# A two-helix minibinder against a clostridial TPP-binding domain

The surface covered by the binder is mostly helical, with nonpolar and aromatic side chains at its center and charged residues around its edges. It belongs to a Clostridium sp. protein containing a thiamine pyrophosphate (TPP) enzyme N-terminal TPP-binding domain. All structures and outcomes here were computed, so each change in binding is a prediction rather than a measurement.

Target sequence: MTSHQFISELMIHADWFSGIPDSVFKKILPKLDPFYPASRENHAIAMGFGASLSKKKPAILIQNSGLGLSLDALFGLNQLYEVGVLLIISNRGELEWEEIQHKSWGKRTMDLLNLCNITTFDLNELGSCAIEKAAKSAFNDQKISAIIVHRGNVDE

Starting binder: SYPGLSKEEQKRVELDIIMINYVNGIGGIYAFAPVTGDVTPKELADALDDLDKRMEKAVNEVLAR

Backbone model:
Amino acid sequence: MTSHQFISELMIHADWFSGIPDSVFKKILPKLDPFYPASRENHAIAMGFGASLSKKKPAILIQNSGLGLSLDALFGLNQLYEVGVLLIISNRGELEWEEIQHKSWGKRTMDLLNLCNITTFDLNELGSCAIEKAAKSAFNDQKISAIIVHRGNVDE
Amino acid sequence: SYPGLSKEEQKRVELDIIMINYVNGIGGIYAFAPVTGDVTPKELADALDDLDKRMEKAVNEVLAR
Repeated sequence: MTSHQFISELMIHADWFSGIPDSVFKKILPKLDPFYPASRENHAIAMGFGASLSKKKPAILIQNSGLGLSLDALFGLNQLYEVGVLLIISNRGELEWEEIQHKSWGKRTMDLLNLCNITTFDLNELGSCAIEKAAKSAFNDQKISAIIVHRGNVDE
Repeated sequence: SYPGLSKEEQKRVELDIIMINYVNGIGGIYAFAPVTGDVTPKELADALDDLDKRMEKAVNEVLAR
């Protein structure tokens, strides 16, 4: 899908954006205005928690390898206090030639999310329907929900 | 659960976890507000009150067990 299509659908549902910049998001990030970058994933998630309590609808953009820093905040804040959040997760490490650190994550991201009871909506499978479904789960049902974005899913 | 702890000791640990994450939630609200820039004093107060209610619910659930 195009970056304009992705942003247009996303901004119907979400109105506050933070995260860690990643190359998978390179066509998205310049069009998110405002985007509040964080130095660490747990900080972005904590700010998003505050945004939700302030009646914003936060979307948090992270790389799949950033789930390690994310889970403590997601469980301690969003799950503990029953506050939803929309995650936009770049699924890195899918290519045979990637660094060994990324390869470890490329095969395990979905298993980890499933073990954590984080509902996922994959752009490869659902296209733009992934955005609407994930946002409704996050903001209507107050769940931790994730859109999975693969390299090449969002172009010009 | 924590094998080797009494029921009261287990409740104390769970309450400590709730309070640690309550402090982190306060931090999230106060980090969110200045970077966003359009948060009114009423909106900030309402967010803090909402967190207090969620914390009370979590505490009451521990104490009811």

The binder's first helix ran from target L80 and Y81, across M47 and G50, to W16 and Y36. Its second helix lay over target L53 and the loop carrying E82 and V83. Each step introduced mutations into the parent sequence, meaning the best design up to that point.

## The face around target M47 and L53

Step 1 combined F32Y with L51D, and predicted affinity fell steeply. Binder F32 had nestled among target W16, M47, G50, A51, S54 and K56, while binder L51, on the second helix, rested against target F49, L53 and Y81. The variant could not be placed reliably. Tyrosine adds only a hydroxyl, whereas aspartate brings a charge into a greasy patch, so L51D seemed the likelier cause.

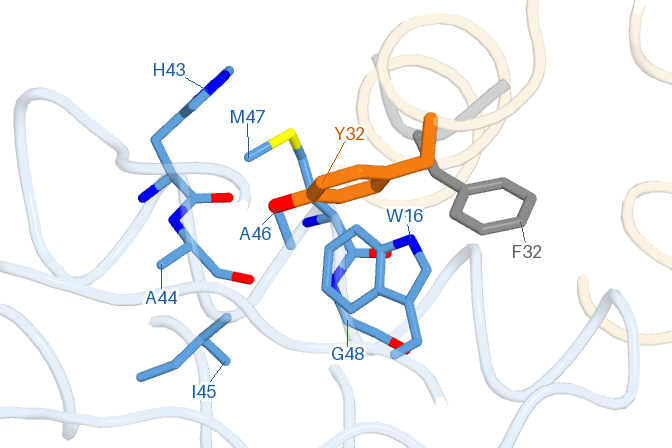
F32Y overlaid on the parent's pose near target W16, H43 and M47, with the old side chain gray, the new one orange and target residues blue. Throughout, dashed lines are the polar contacts of just the one model drawn; the description keeps to bonds found in a majority of the models.

In step 2, G28M and V35L ranked far lower than the parent sequence. Binder G28 had just grazed target A46, M47 and G50, and binder V35 had leaned on target Y36. No convincing complex emerged. A glycine facing the target can let two helices approach closely, and methionine may not have fitted, though the longer leucine could also have interfered.

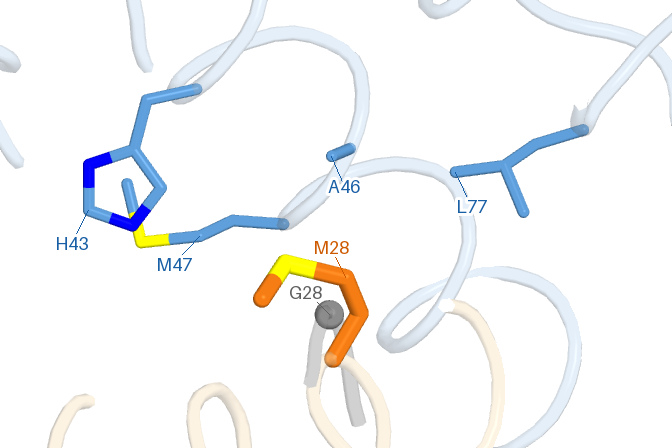
G28M beside target H43, A46, M47 and L77.

## The two ends of the interface

The step 3 variant, with N21K, Y22F and V35A, underperformed in silico. Binder K21 kept the asparagine's contacts with target G76 and L80 and added a salt bridge to target D72. Binder F22 retained the hydrogen bond to target Y81, which uses the main chain. At the helix's other end, alanine only brushed target Y36 and M47. Lost valine packing may have outweighed the new charge pair, but the mutations were not separated.

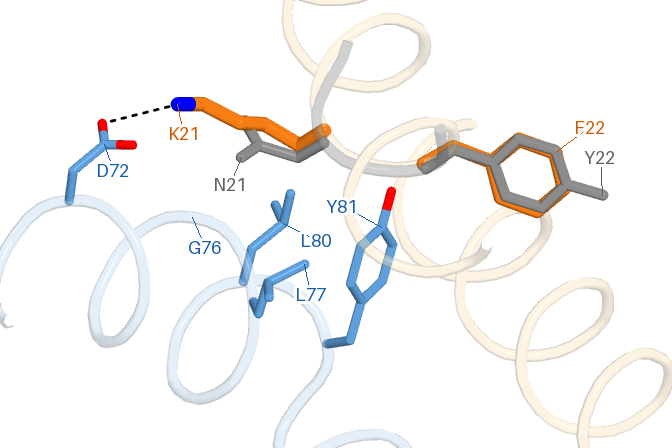
N21K and Y22F with target D72, G76, L80 and Y81.

F32A and M55S, in step 4, were expected to hurt binding badly. The model found no dependable placement. Alanine removed the ring that had spanned the site from target W16 to K56, whereas binder M55 had only skimmed target Y81, making the missing ring the more plausible explanation.

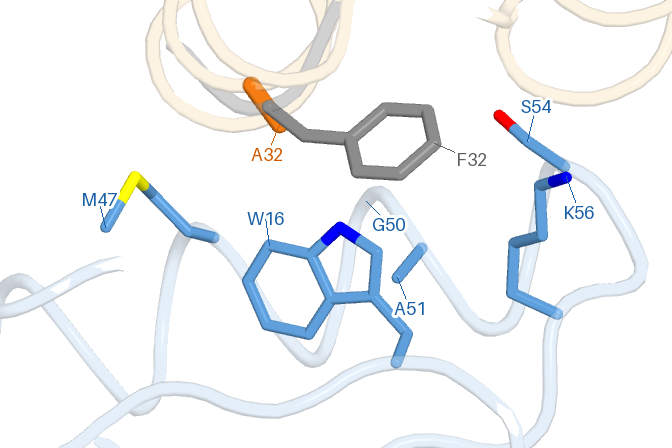
F32A superposed on the parent's pose, among target W16, M47, S54 and K56.

Step 5 brought A31V, R54N and K57N, with a large drop in predicted affinity. Binder R54 had lain along target L53, Y81 and V83 and hydrogen-bonded to the backbone of Y81 and E82, while binder K57 paired with target E82. Asparagine is short and neutral, so it probably replaced neither. Valine might also have crowded target M47, which binder A31 had touched. With the binding mode uncertain, these possibilities stayed unresolved.

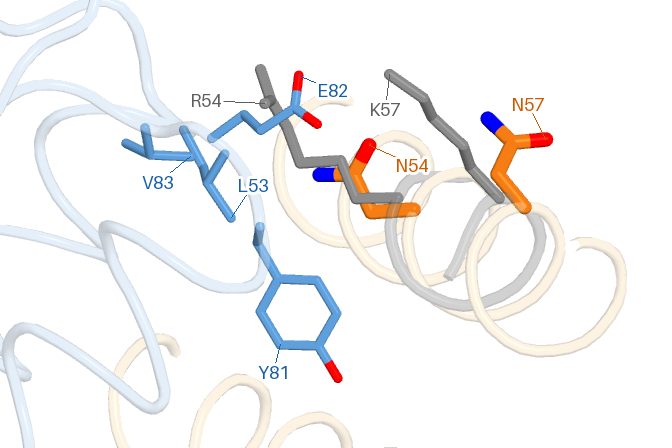
R54N and K57N laid onto the parent's pose, near target L53, Y81, E82 and V83.

## The pocket beside target W16

Step 6 paired Y2F with F32Y and left the ranking essentially unchanged, so the parent sequence stayed. Binder position 2, in a loop, made no lasting contact as either residue. Binder Y32 reproduced the phenylalanine's contacts, and binder V35 additionally reached target M47. The pocket evidently accommodated the hydroxyl, which pointed more firmly to L51D as the problem in step 1.

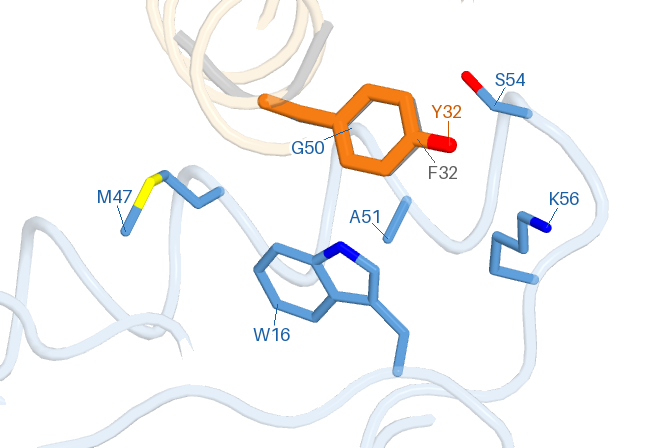
F32Y among target W16, M47, G50, A51, S54 and K56.

With I18V and F32L in step 7, the design ranked much lower. Its position on the target became uncertain. Binder I18 had hydrogen-bonded to target Y81 through its backbone, which valine could in principle also do. Leucine is hydrophobic but lacks a broad, flat face, and may have covered target G50 and A51 less well than a ring.

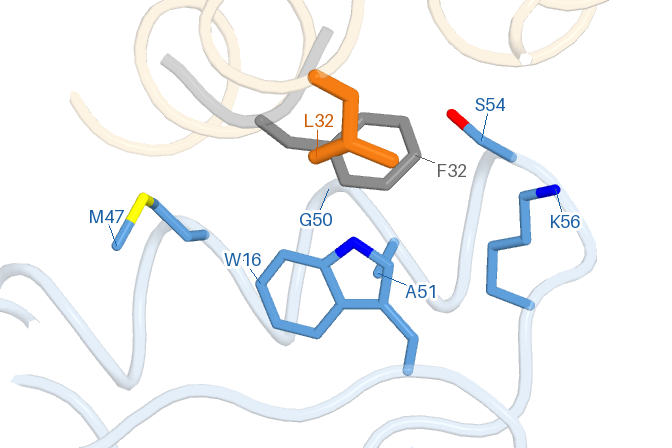
F32L with target W16, M47, G50 and A51.

Step 8, G25E with F32T, underperformed severely in silico. Again there was no trustworthy complex to inspect. Binder G25 had sat just within reach of target F49 and L77, where glutamate would add both bulk and charge to nonpolar surroundings. Threonine was probably too small to substitute for the ring at binder position 32. Either mutation could have been enough.

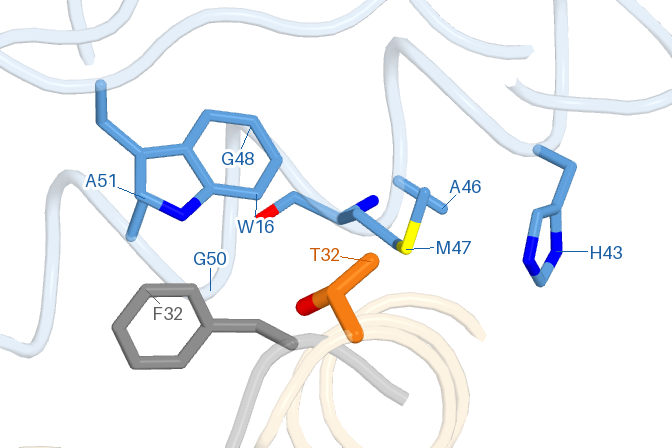
F32T overlaid on the parent's pose, near target W16, M47, G50 and A51.

## From target D72 across the central helix

Step 9 introduced I20R and N21Y, and predicted affinity rose. Binder position 20 had no persistent target contact before or after. Binder Y21 still covered target G76 and L80, as asparagine had, but also lay against target D72 and hydrogen-bonded to it. Tyrosine plausibly suited this spot by offering a ring to the nonpolar surface and a hydroxyl to the carboxylate. Elsewhere, binder V35 gained contact with target M47, and binder D50 with target L53. Both mutations entered the parent sequence.

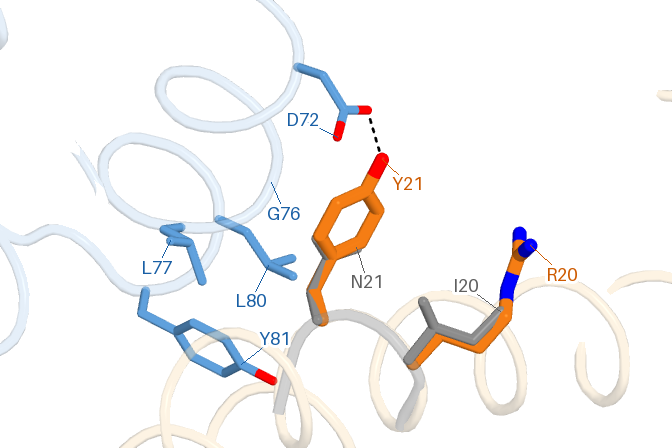
N21Y and I20R, shown with target D72, G76, L77 and L80.

Y21N and V35A ranked lower than this new parent in step 10. Back as asparagine, binder position 21 kept target G76 and L80 but let go of D72, and binder A35 scarcely reached target Y36 and M47. Contacts from binder I29 to target G50 and binder D50 to target L53 also disappeared, although binder M55 settled against target Y81. Both smaller side chains gave up contact, so each may have contributed.

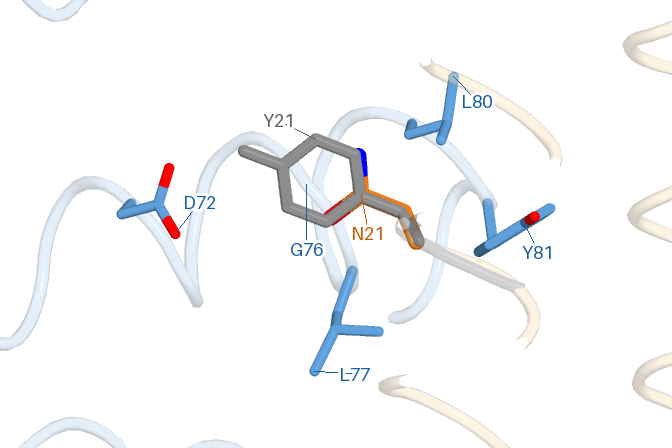
Y21N near target D72, G76, L80 and Y81.

In step 11, G28F, I29L and V35T were expected to hurt considerably. The variant had no well-defined binding mode. As in step 2, a large side chain replaced binder G28 opposite target A46, M47 and G50, again suggesting a lack of room. However, leucine also reshaped the residue touching target G50 and L53, and threonine put a polar group against target Y36 and M47.

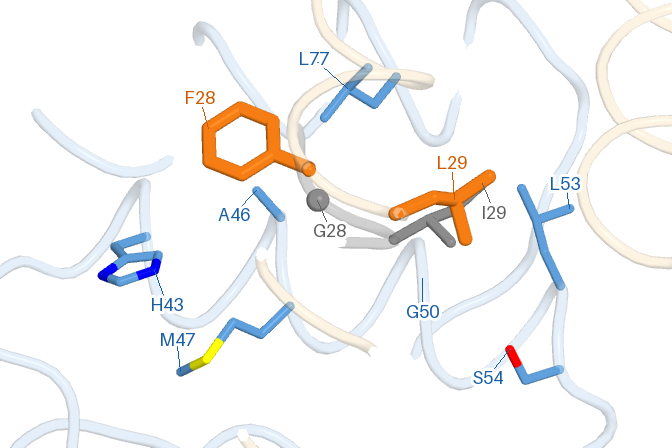
I29L and G28F facing target A46, M47, G50 and L53.

F32Y returned in step 12 alongside A45D, and the pair outperformed the parent sequence in silico. Binder Y32 had the same neighbors as phenylalanine, and binder position 45, on the second helix, stayed clear of the target. Binder M55 gained packing against target Y81, while binder I29 lost it with target G50. These contacts did not explain the improvement, particularly as the same tyrosine had appeared neutral in step 6. Both mutations were carried forward.

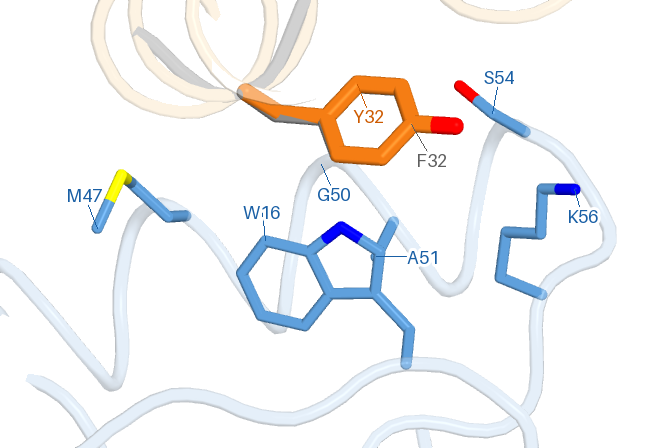
F32Y in the site formed by target W16, M47, G50, A51, S54 and K56.

Predicted affinity fell in step 13, which combined Y21N with D50E. Binder E50 touched target L53 just as aspartate had. Binder N21 again lost the hydrogen bond and packing with target D72, and binder M55 slipped away from target Y81. Since the partner mutation was conservative, this strengthened the inference that tyrosine at position 21 mattered.

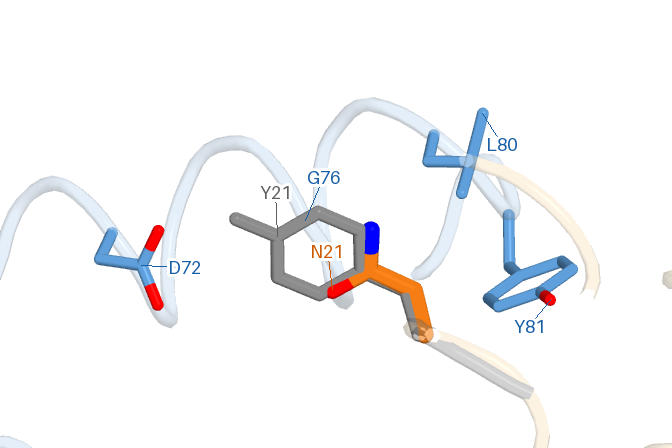
Y21N with target D72, G76 and L80.

## The flanks at target Y36 and E82

Step 14 tried N24E, A31S and V35A, and ranked lower. Binder position 24 remained at the fringe of target L77, and binder S31 kept the contact with target M47. Alanine again largely withdrew from target Y36 and M47. Binder T36 picked up target Y36, while binder M55 lost target Y81. Every variant containing V35A had now underperformed, suggesting that the valine's bulk was useful, though it was never changed alone.

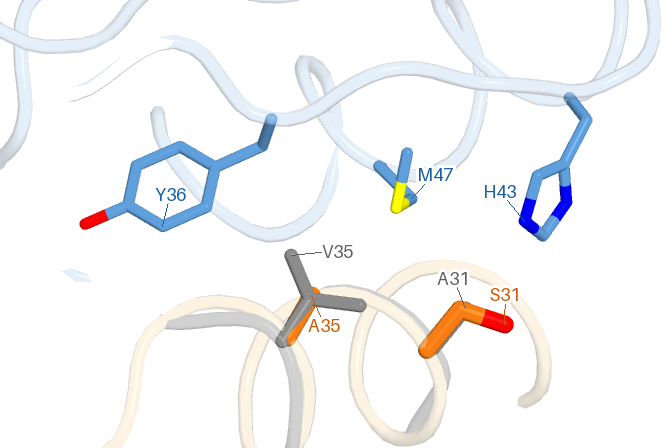
V35A and A31S beside target Y36, H43 and M47.

R54Q with A58L, in step 15, was expected to hurt binding. Binder L58 reached target L80 and Y81, where alanine had merely grazed Y81. Binder Q54, however, kept only its packing on target Y81, giving up L53, V83 and the backbone hydrogen bonds. The salt bridge from binder K57 to target E82 vanished, as did the close approach of binder E61 to that same acid. The added leucine contact apparently could not make up for arginine's reach and hydrogen bonding.

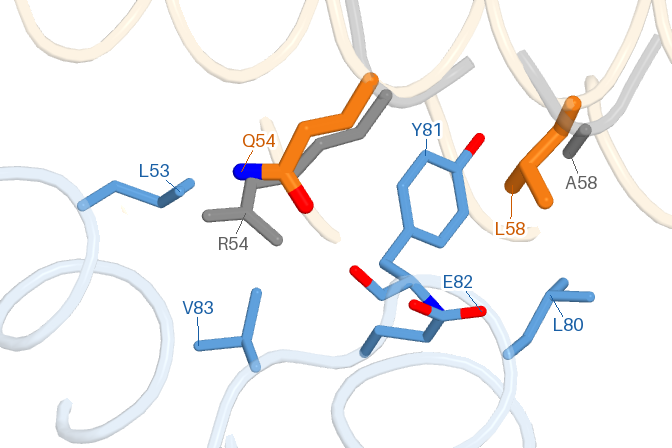
R54Q and A58L with target L53, L80, Y81, E82 and V83.

Step 16 combined N24E, D52K and E61R, and outperformed the parent sequence in silico. Binder E24 only skirted target L77, like the asparagine before it, and binder position 52 made no stable contact either way. Binder E61 had held a negative charge near target E82, and R61 turned that into a salt bridge. Exchanging repulsion for attraction was the likeliest source of the gain, although it was not isolated. All three mutations were kept.

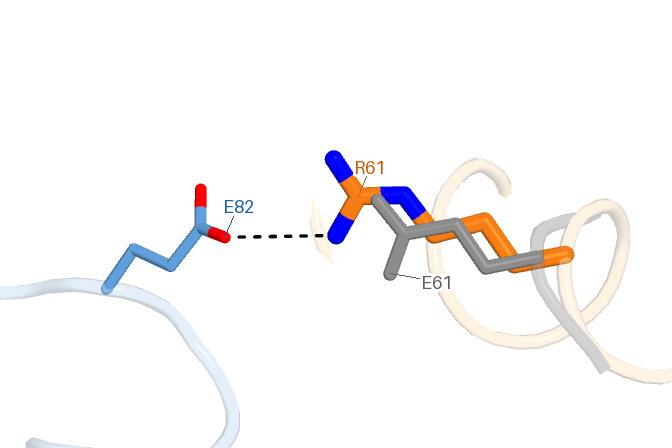
E61R next to target E82.

## What this surface asks of a binder

The step 16 design was the best overall, carrying I20R, N21Y, N24E, F32Y, A45D, D52K and E61R. It ranked far higher than the starting binder and had a confidently predicted interface.

Final binder: SYPGLSKEEQKRVELDIIMRYYVEGIGGIYAYAPVTGDVTPKELDDALDDLKKRMEKAVNRVLAR

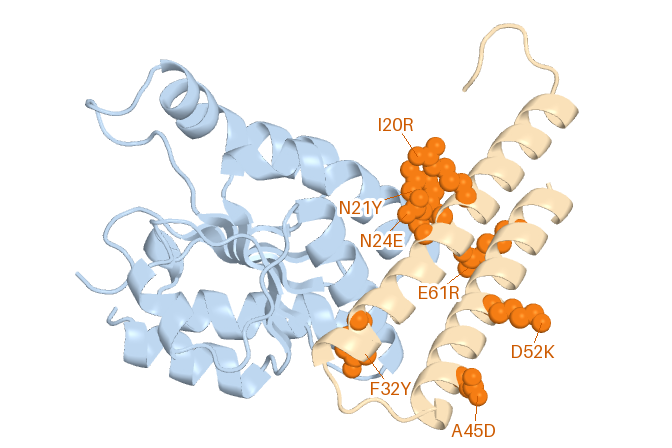
The whole final complex, with the target pale blue, the binder pale orange and side chains that differ from the start as orange spheres.

The predictions favored an aromatic ring, phenylalanine or tyrosine, at binder position 32, between target W16 and the helix bearing M47. They also favored tyrosine at binder position 21, reaching target D72 while covering G76, L77 and L80. Valine suited binder position 35, against target Y36 and M47, and leucine suited binder position 51, against target F49, L53 and Y81. At the target's Y81–V83 loop, the preferred design had arginine at binder position 54 to hydrogen-bond to the backbone, and another at 61 to pair with E82.

The changes to avoid, all inferred from combined mutations, were enlarging binder G25 or G28, removing the ring at 21 or 32, shortening V35 or R54, and placing an acid in the nonpolar patch at 51 or beside target E82.